Fitting a minibinder to the sheet of a cupin

The surface this binder covers is a largely hydrophobic patch of beta strands, bordered by loops bearing polar and aromatic side chains. It belongs to a cupin-superfamily mannose-6-phosphate isomerase from Chloroflexota. All structures and binding outcomes here are computed rather than measured.

Target sequence: MSAYEESKIISKPWGQEQILVLGDRYVIKILTIFAGQGTSVQYHAYKDESVSLLSGEGTVLIYEDINVEPERIKLSHNNWVRLVPGRIHRMESNSGCQILEVSTPELDDVIRLVDPYSR

Starting binder, 67 residues: GISLEEAREMLARYERNEDDDGESFEEALRLLIALAENYDPDEDIEEFFNLVHEVVMFMIKVRERQQ

The predicted pose of the binder on its target:
């Protein structure tokens, strides 16, 4: 299976992803969201992930319907938010944050519904 | 493989080693890799997530001290 990379960093318009472990069962990443930024509104077809706060302030938005106001979940160190396949979500921060993501290993499994950066 | 109890004991040992941050970072990374590769998801998944979080927090703290 793939080699593990301690500090592979991938730049994003909203911040960055750092892959700490790329394993057969789990991928472990640090997401950095810059102040005032957020990910696209997106879901995964197969990837099952859970997120928790490492530092700063961050919120996960969960949509049952993209045309309806989402549920807002403020992240904390002691909470895990599970983003099962098909769950439409966005993560954002007003002041910047780092988020721990633990997921199944489906890389590149992202379907973006609203992309504020027109990617 | 490694049990979650064994992994917590290893992390606790690394946290007590105040004077050896370089080796502690590398040991914590090896522990993180072992957790990701060897944990059976049919066991206590919340304990697994929480332990992964604790290991990563330790790695960040050690890295900040090295700067």
């Amino acid at each position: 299976m793939s080699a593990y990379e301690e500090s592979k960093i991938i730049s994003k318009p909203w911040g960055q992803e750092q892959i700490l472990v790329l394993g057969d069962r789990y991928v472990i990443k640090i997401l950095t969201i810059f102040a005032g930024q957020g990910t696209s509104v997106q879901y995964h077809a197969y990837k099952d992930e859970s997120v928790s706060l490492l530092s700063g302030e961050g919120t996960v938005l969960i949509y049952e319907d993209i045309n309806v106001e989402p549920e807002r979940i403020k992240l904390s160190h002691n909470n895990w938010v599970r983003l099962v396949p098909g769950r439409i979500h966005r993560m954002e921060s007003n002041s910047g944050c780092q988020i721990l993501e633990v997921s199944t290993p489906e890389l590149d499994d992202v379907i973006r519904l609203v992309d504020p950066y027109s990617r | 493989g490694i049990s979650l109890e064994e992994a917590r004991e290893m992390l606790a040992r690394y946290e007590r080693n105040e004077d050896d941050d370089g080796e502690s970072f590398e040991e914590a990374l090896r522990l993180l890799i072992a957790l990701a590769e060897n944990y059976d998801p049919d066991e206590d998944i919340e304990e697994f997530f929480n332990l992964v979080h604790e290991v990563v927090m330790f790695m960040i703290k050690v890295r900040e001290r090295q700067q």

The binder's second helix lays L32 and I33 against the target around V21. Its third helix runs F49, V52, H53, V56, M57 and I60 across the strands, and Y39, in the connecting loop, makes a backbone hydrogen bond to target R25. Each candidate carries a few swaps in the binder and is compared with the parent sequence, the best design up to that point.

The first candidate carries L32F and D40Y, and the predicted outcome is a large loss of affinity. L32 packs against target L20, V21 and I28, whereas F32 finds no steady contact, and binder I60 also loses target L54. Position 40 has no steady contact in either form, so the likelier cause is a ring that fits poorly where leucine sat.

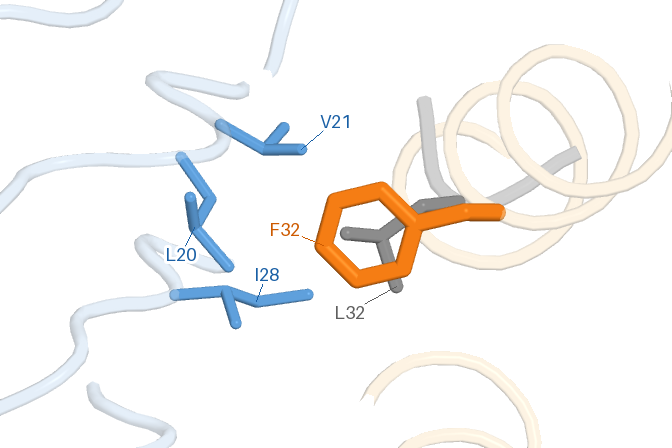
L32F beside target L20, V21 and I28, with the old side chain gray, the new one orange and target residues blue. These views use one predicted model apiece and draw its polar contacts as dashes; some don't hold up in repeat predictions, and the text doesn't count them.

Once I33F, I45V and M57F are introduced, the modelled interaction weakens sharply. I33 had rested on target Y4 and V21, M57 on L54 and H77, and I45 only grazed Y26. The candidate has no reliable bound structure, so although the two new rings may crowd the interface, no single swap can be blamed.

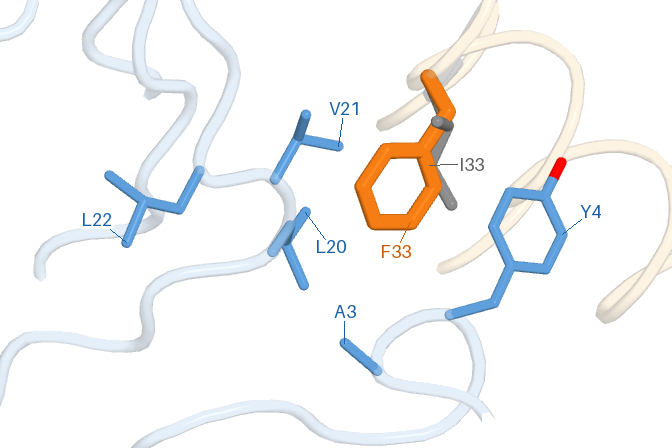
I33F near target Y4, L20 and V21.

With S24L, D40Q and H53Y, predicted binding is better than the parent's. H53 hydrogen-bonds to the backbone of target L53 and packs against L54, H77, W80 and L100. Y53 keeps all this, extends its packing to S52, L53 and N78, and adds hydrogen bonds to H77 and the N78 backbone, though binder N50 loses its bond to target W80. L24 makes no steady contact and Q40 only brushes target R25, so the larger ring and its hydroxyl probably supply the gain. All three swaps enter the parent sequence.

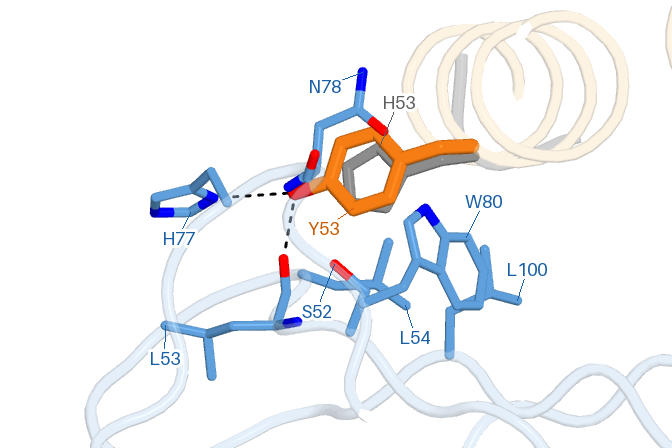
H53Y among target L53, L54, H77, N78, W80 and L100.

Adding Y39P, Q40D and F49H should leave binding about the same. P39 trades the backbone bond to target R25 for packing against it, and D40 loses a faint touch there. H49 keeps phenylalanine's contacts with target W80 and V102 but not S50, suggesting that a smaller ring can serve. The parent stays.

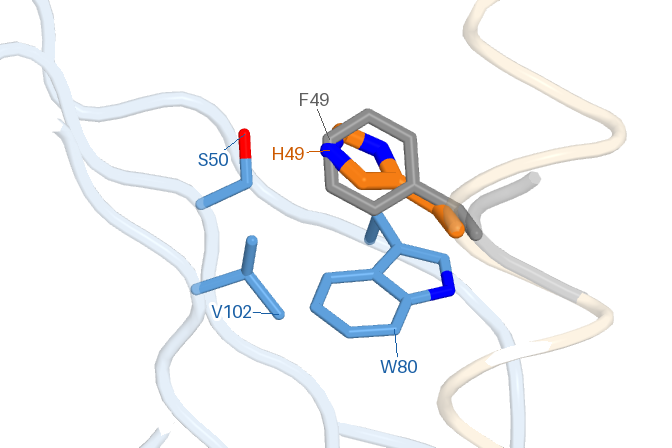
F49H beside target S50, W80 and V102.

For L32E, Y39K and Q40M, the prediction is a steep drop in affinity. No dependable bound structure emerges. Glutamate would put a charge against target L20, V21 and I28, a plausible penalty, but lysine also removes the ring that lay on target Y26.

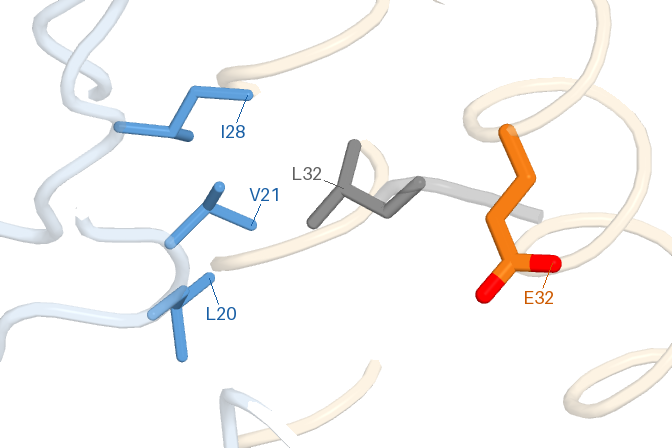
L32E, laid onto the earlier design's pose, beside target L20, V21 and I28.

When I33F, Y39Q and V56Y go in, the computed interaction weakens. F33 still meets target V21, and Q39 keeps the bond to R25 but leaves Y26. Y56 retains valine's contacts with target L20, I30 and L54 but loses L100, while binder M57 and I60 both leave target L54. The bulky tyrosine may displace the helix, a cost that new backbone bonds from binder A36 apparently do not repay.

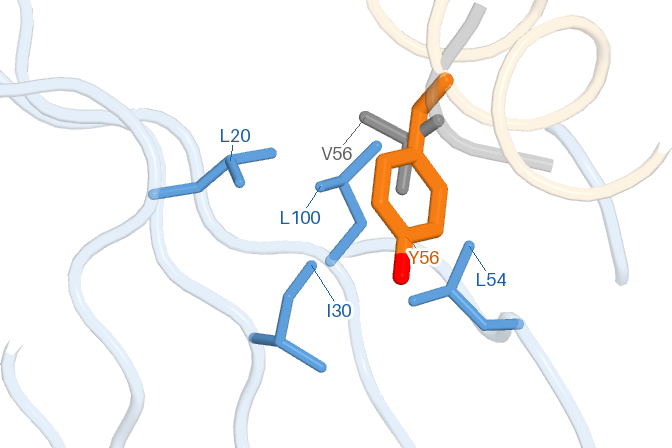
V56Y against target L20, I30, L54 and L100.

Set against the parent, N38Y with R63H is predicted to be about equivalent. Y38 merely skims target R25 and Y26. H63 gains packing on target Y4, but binder L29 shifts from that residue to target A3, and binder E37 comes near the like charge of target D24. These changes at the rim may cancel, and neither swap is kept.

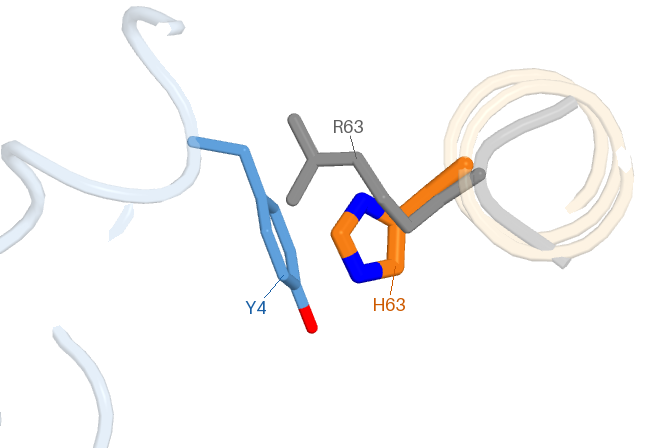
R63H beside target Y4.

Q40K and N50Q should likewise make little difference to binding. Lysine grazes target R25 as glutamine did, and the longer amide at 50 brushes target N78 and W80 without forming a hydrogen bond. The parent is unchanged.

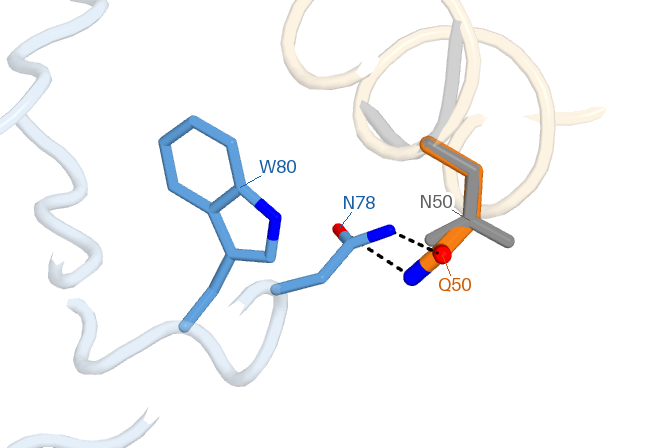
N50Q near target N78 and W80.

The candidate with N38A, Y39E and Y53E has a large predicted loss of affinity and no credible bound structure. N38 had little contact to lose, but both tyrosines packed on the target. Glutamate at 53 probably costs most, replacing a well-surrounded ring with a charge near target L54 and L100.

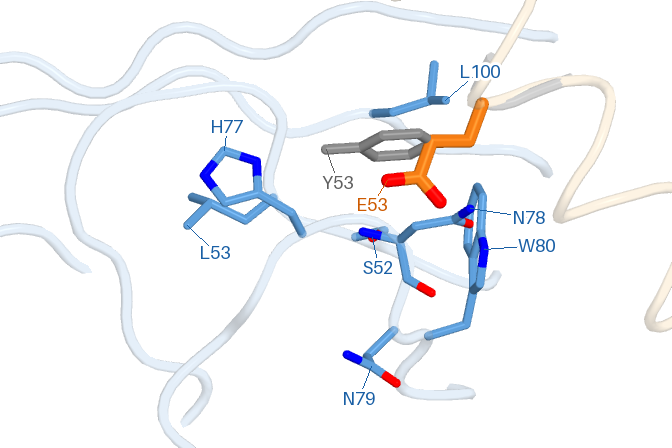
Y53E, laid onto the earlier design's pose, near target H77, N78, W80 and L100.

Once I33M and F49V are in place, the modelled interaction weakens. M33 keeps the contact with target V21, while V49 holds W80 and V102 but no longer reaches S50. Binder Y39 loses its bond to target R25, although binder N50 regains one to W80. H49 also missed target S50 with no overall penalty, so the absence of a ring may matter more than that contact.

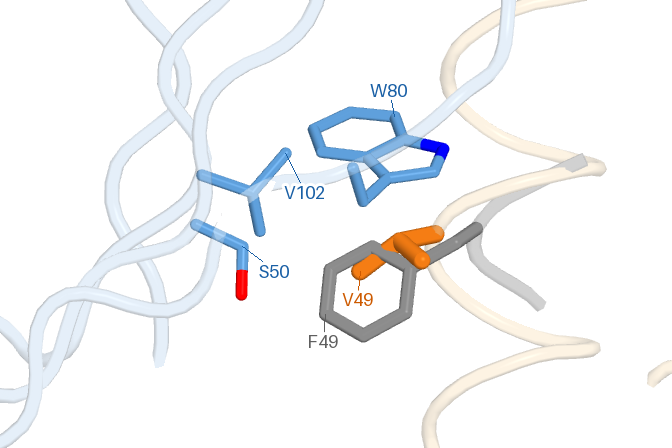
F49V beside target S50, W80 and V102.

Compared with the parent, A36K with Y53R is computed to bind far worse. A36 lay lightly against target V21, R25, Y26 and I28, where lysine may lack room, and arginine brings a charge into the site that held tyrosine's ring. With no trustworthy bound structure, either could be responsible.

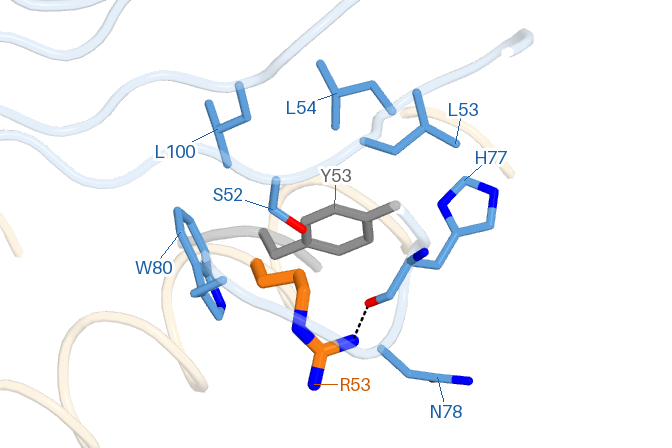
Y53R among target L54, H77, W80 and L100.

Adding F25Y and N50S should make binding tighter. F25 had no steady contact, whereas Y25 lightly touches target Y4, Q18 and L20. S50 hydrogen-bonds to target N78, which asparagine only grazed. Serine's short reach may suit that gap better than either amide, but the swaps are not tested apart. Both join the parent sequence.

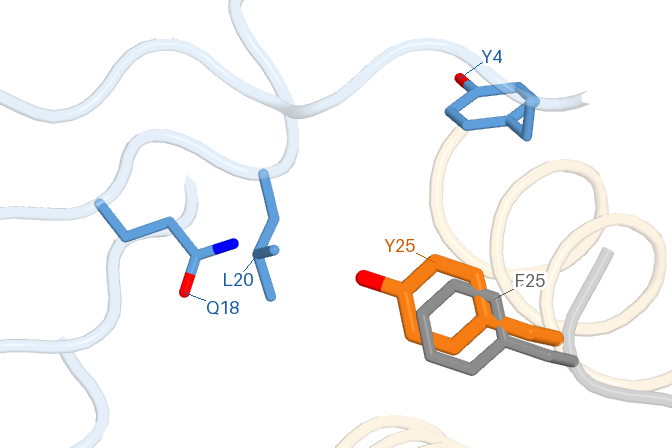
F25Y near target Y4, Q18 and L20.

For E37V, F49Y and Y53W, the predicted outcome is little change in affinity. V37 keeps the bond to target R25, which uses the binder's backbone. Y49 adds a hydrogen bond to target S50, while W53 preserves much of tyrosine's packing and the bond to the target L53 backbone but loses the one to H77. Gain and loss may balance, and the parent stands.

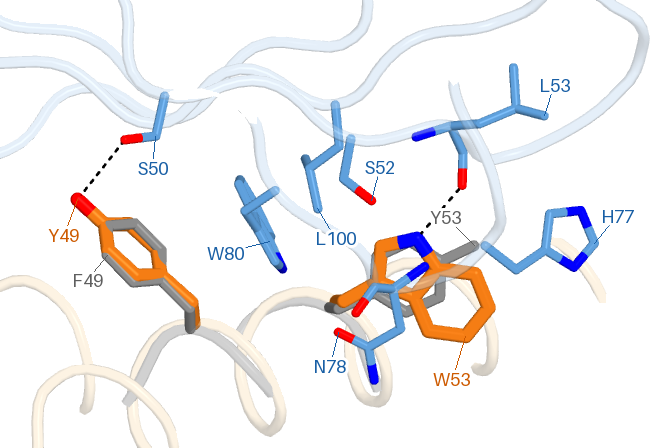
Y53W and F49Y beside target S50, L53, H77 and W80.

With E26A, Y39P and F49H introduced, the interaction is expected to weaken. A26 gives up glutamate's packing on target Y4, P39 loses the bond to R25 and the packing on Y26, and H49 again misses S50. The last two swaps appeared earlier in a neutral candidate, which casts suspicion on E26A, though the surrounding sequence differed.

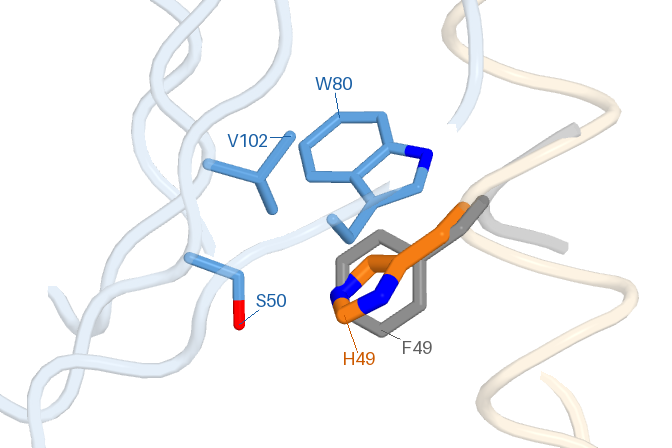
F49H near target S50, W80 and V102.

Relative to the parent, G22E with Q66M comes out about equal in predicted binding. Neither position, one in a loop and one at the end of the third helix, contacts the target steadily before or after. Neither swap is retained.

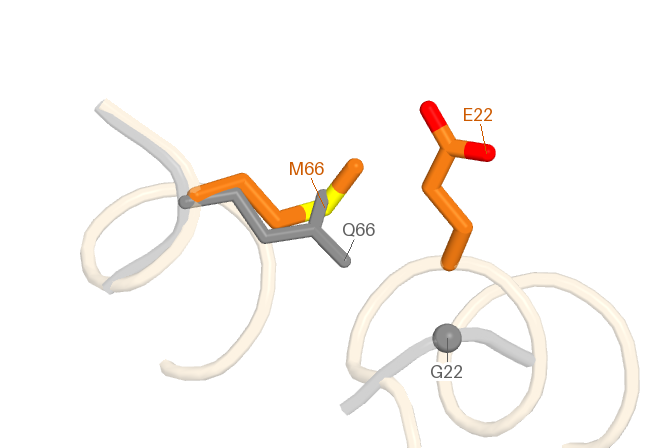
G22E and Q66M, with no target residue close enough to be drawn.

Adding I33T and E54D should leave binding much as it is. Threonine, branched like isoleucine, still packs on target V21, and aspartate only grazes target N78, as glutamate did. New packing by binder L29 and I60 brings no clear gain, and the parent remains.

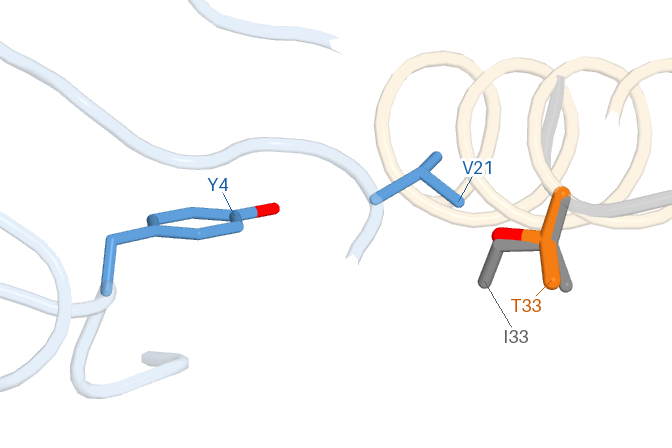
I33T near target Y4 and V21.

The best design overall carries S24L, F25Y, D40Q, N50S and H53Y. It is predicted to bind far better than the starting binder, with a confidently modelled interface.

Final sequence: GISLEEAREMLARYERNEDDDGELYEEALRLLIALAENYQPDEDIEEFFSLVYEVVMFMIKVRERQQ

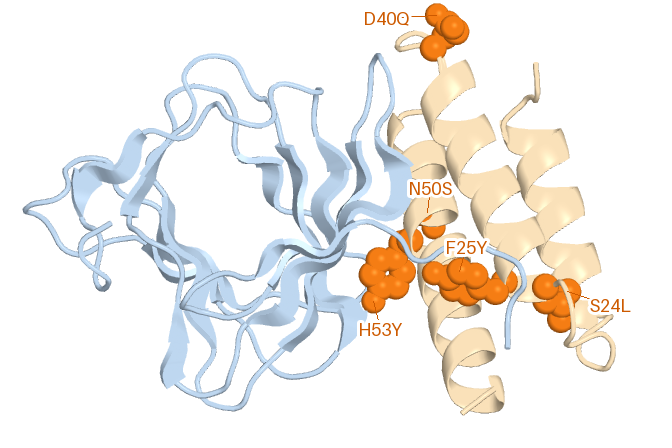
The final complex, with the target pale blue, the binder pale orange and side chains that differ from the start as orange spheres.

For this target, the predictions favor an aromatic hydrogen-bonding residue at binder position 53, between target L54, H77 and W80. Tyrosine is the leading choice, and tryptophan appears tolerated. They also favor compact hydrophobic side chains on the strands, with leucine at 32 against target L20, V21 and I28, and valine at 56 against target L20, I30, L54 and L100. Binder position 49 appears to prefer a ring against target W80 and V102.

At the rim, the favored design pairs serine at 50, bonded to target N78, with tyrosine at 25, and keeps binder E26 on target Y4 and binder Y39 beside target R25 and Y26. Binder positions 22, 40 and 66 seem to offer little. The predictions argue against charges at 32 or 53, large rings at 32, 56 or 57, and lysine at 36, though each warning comes from a candidate with more than one swap.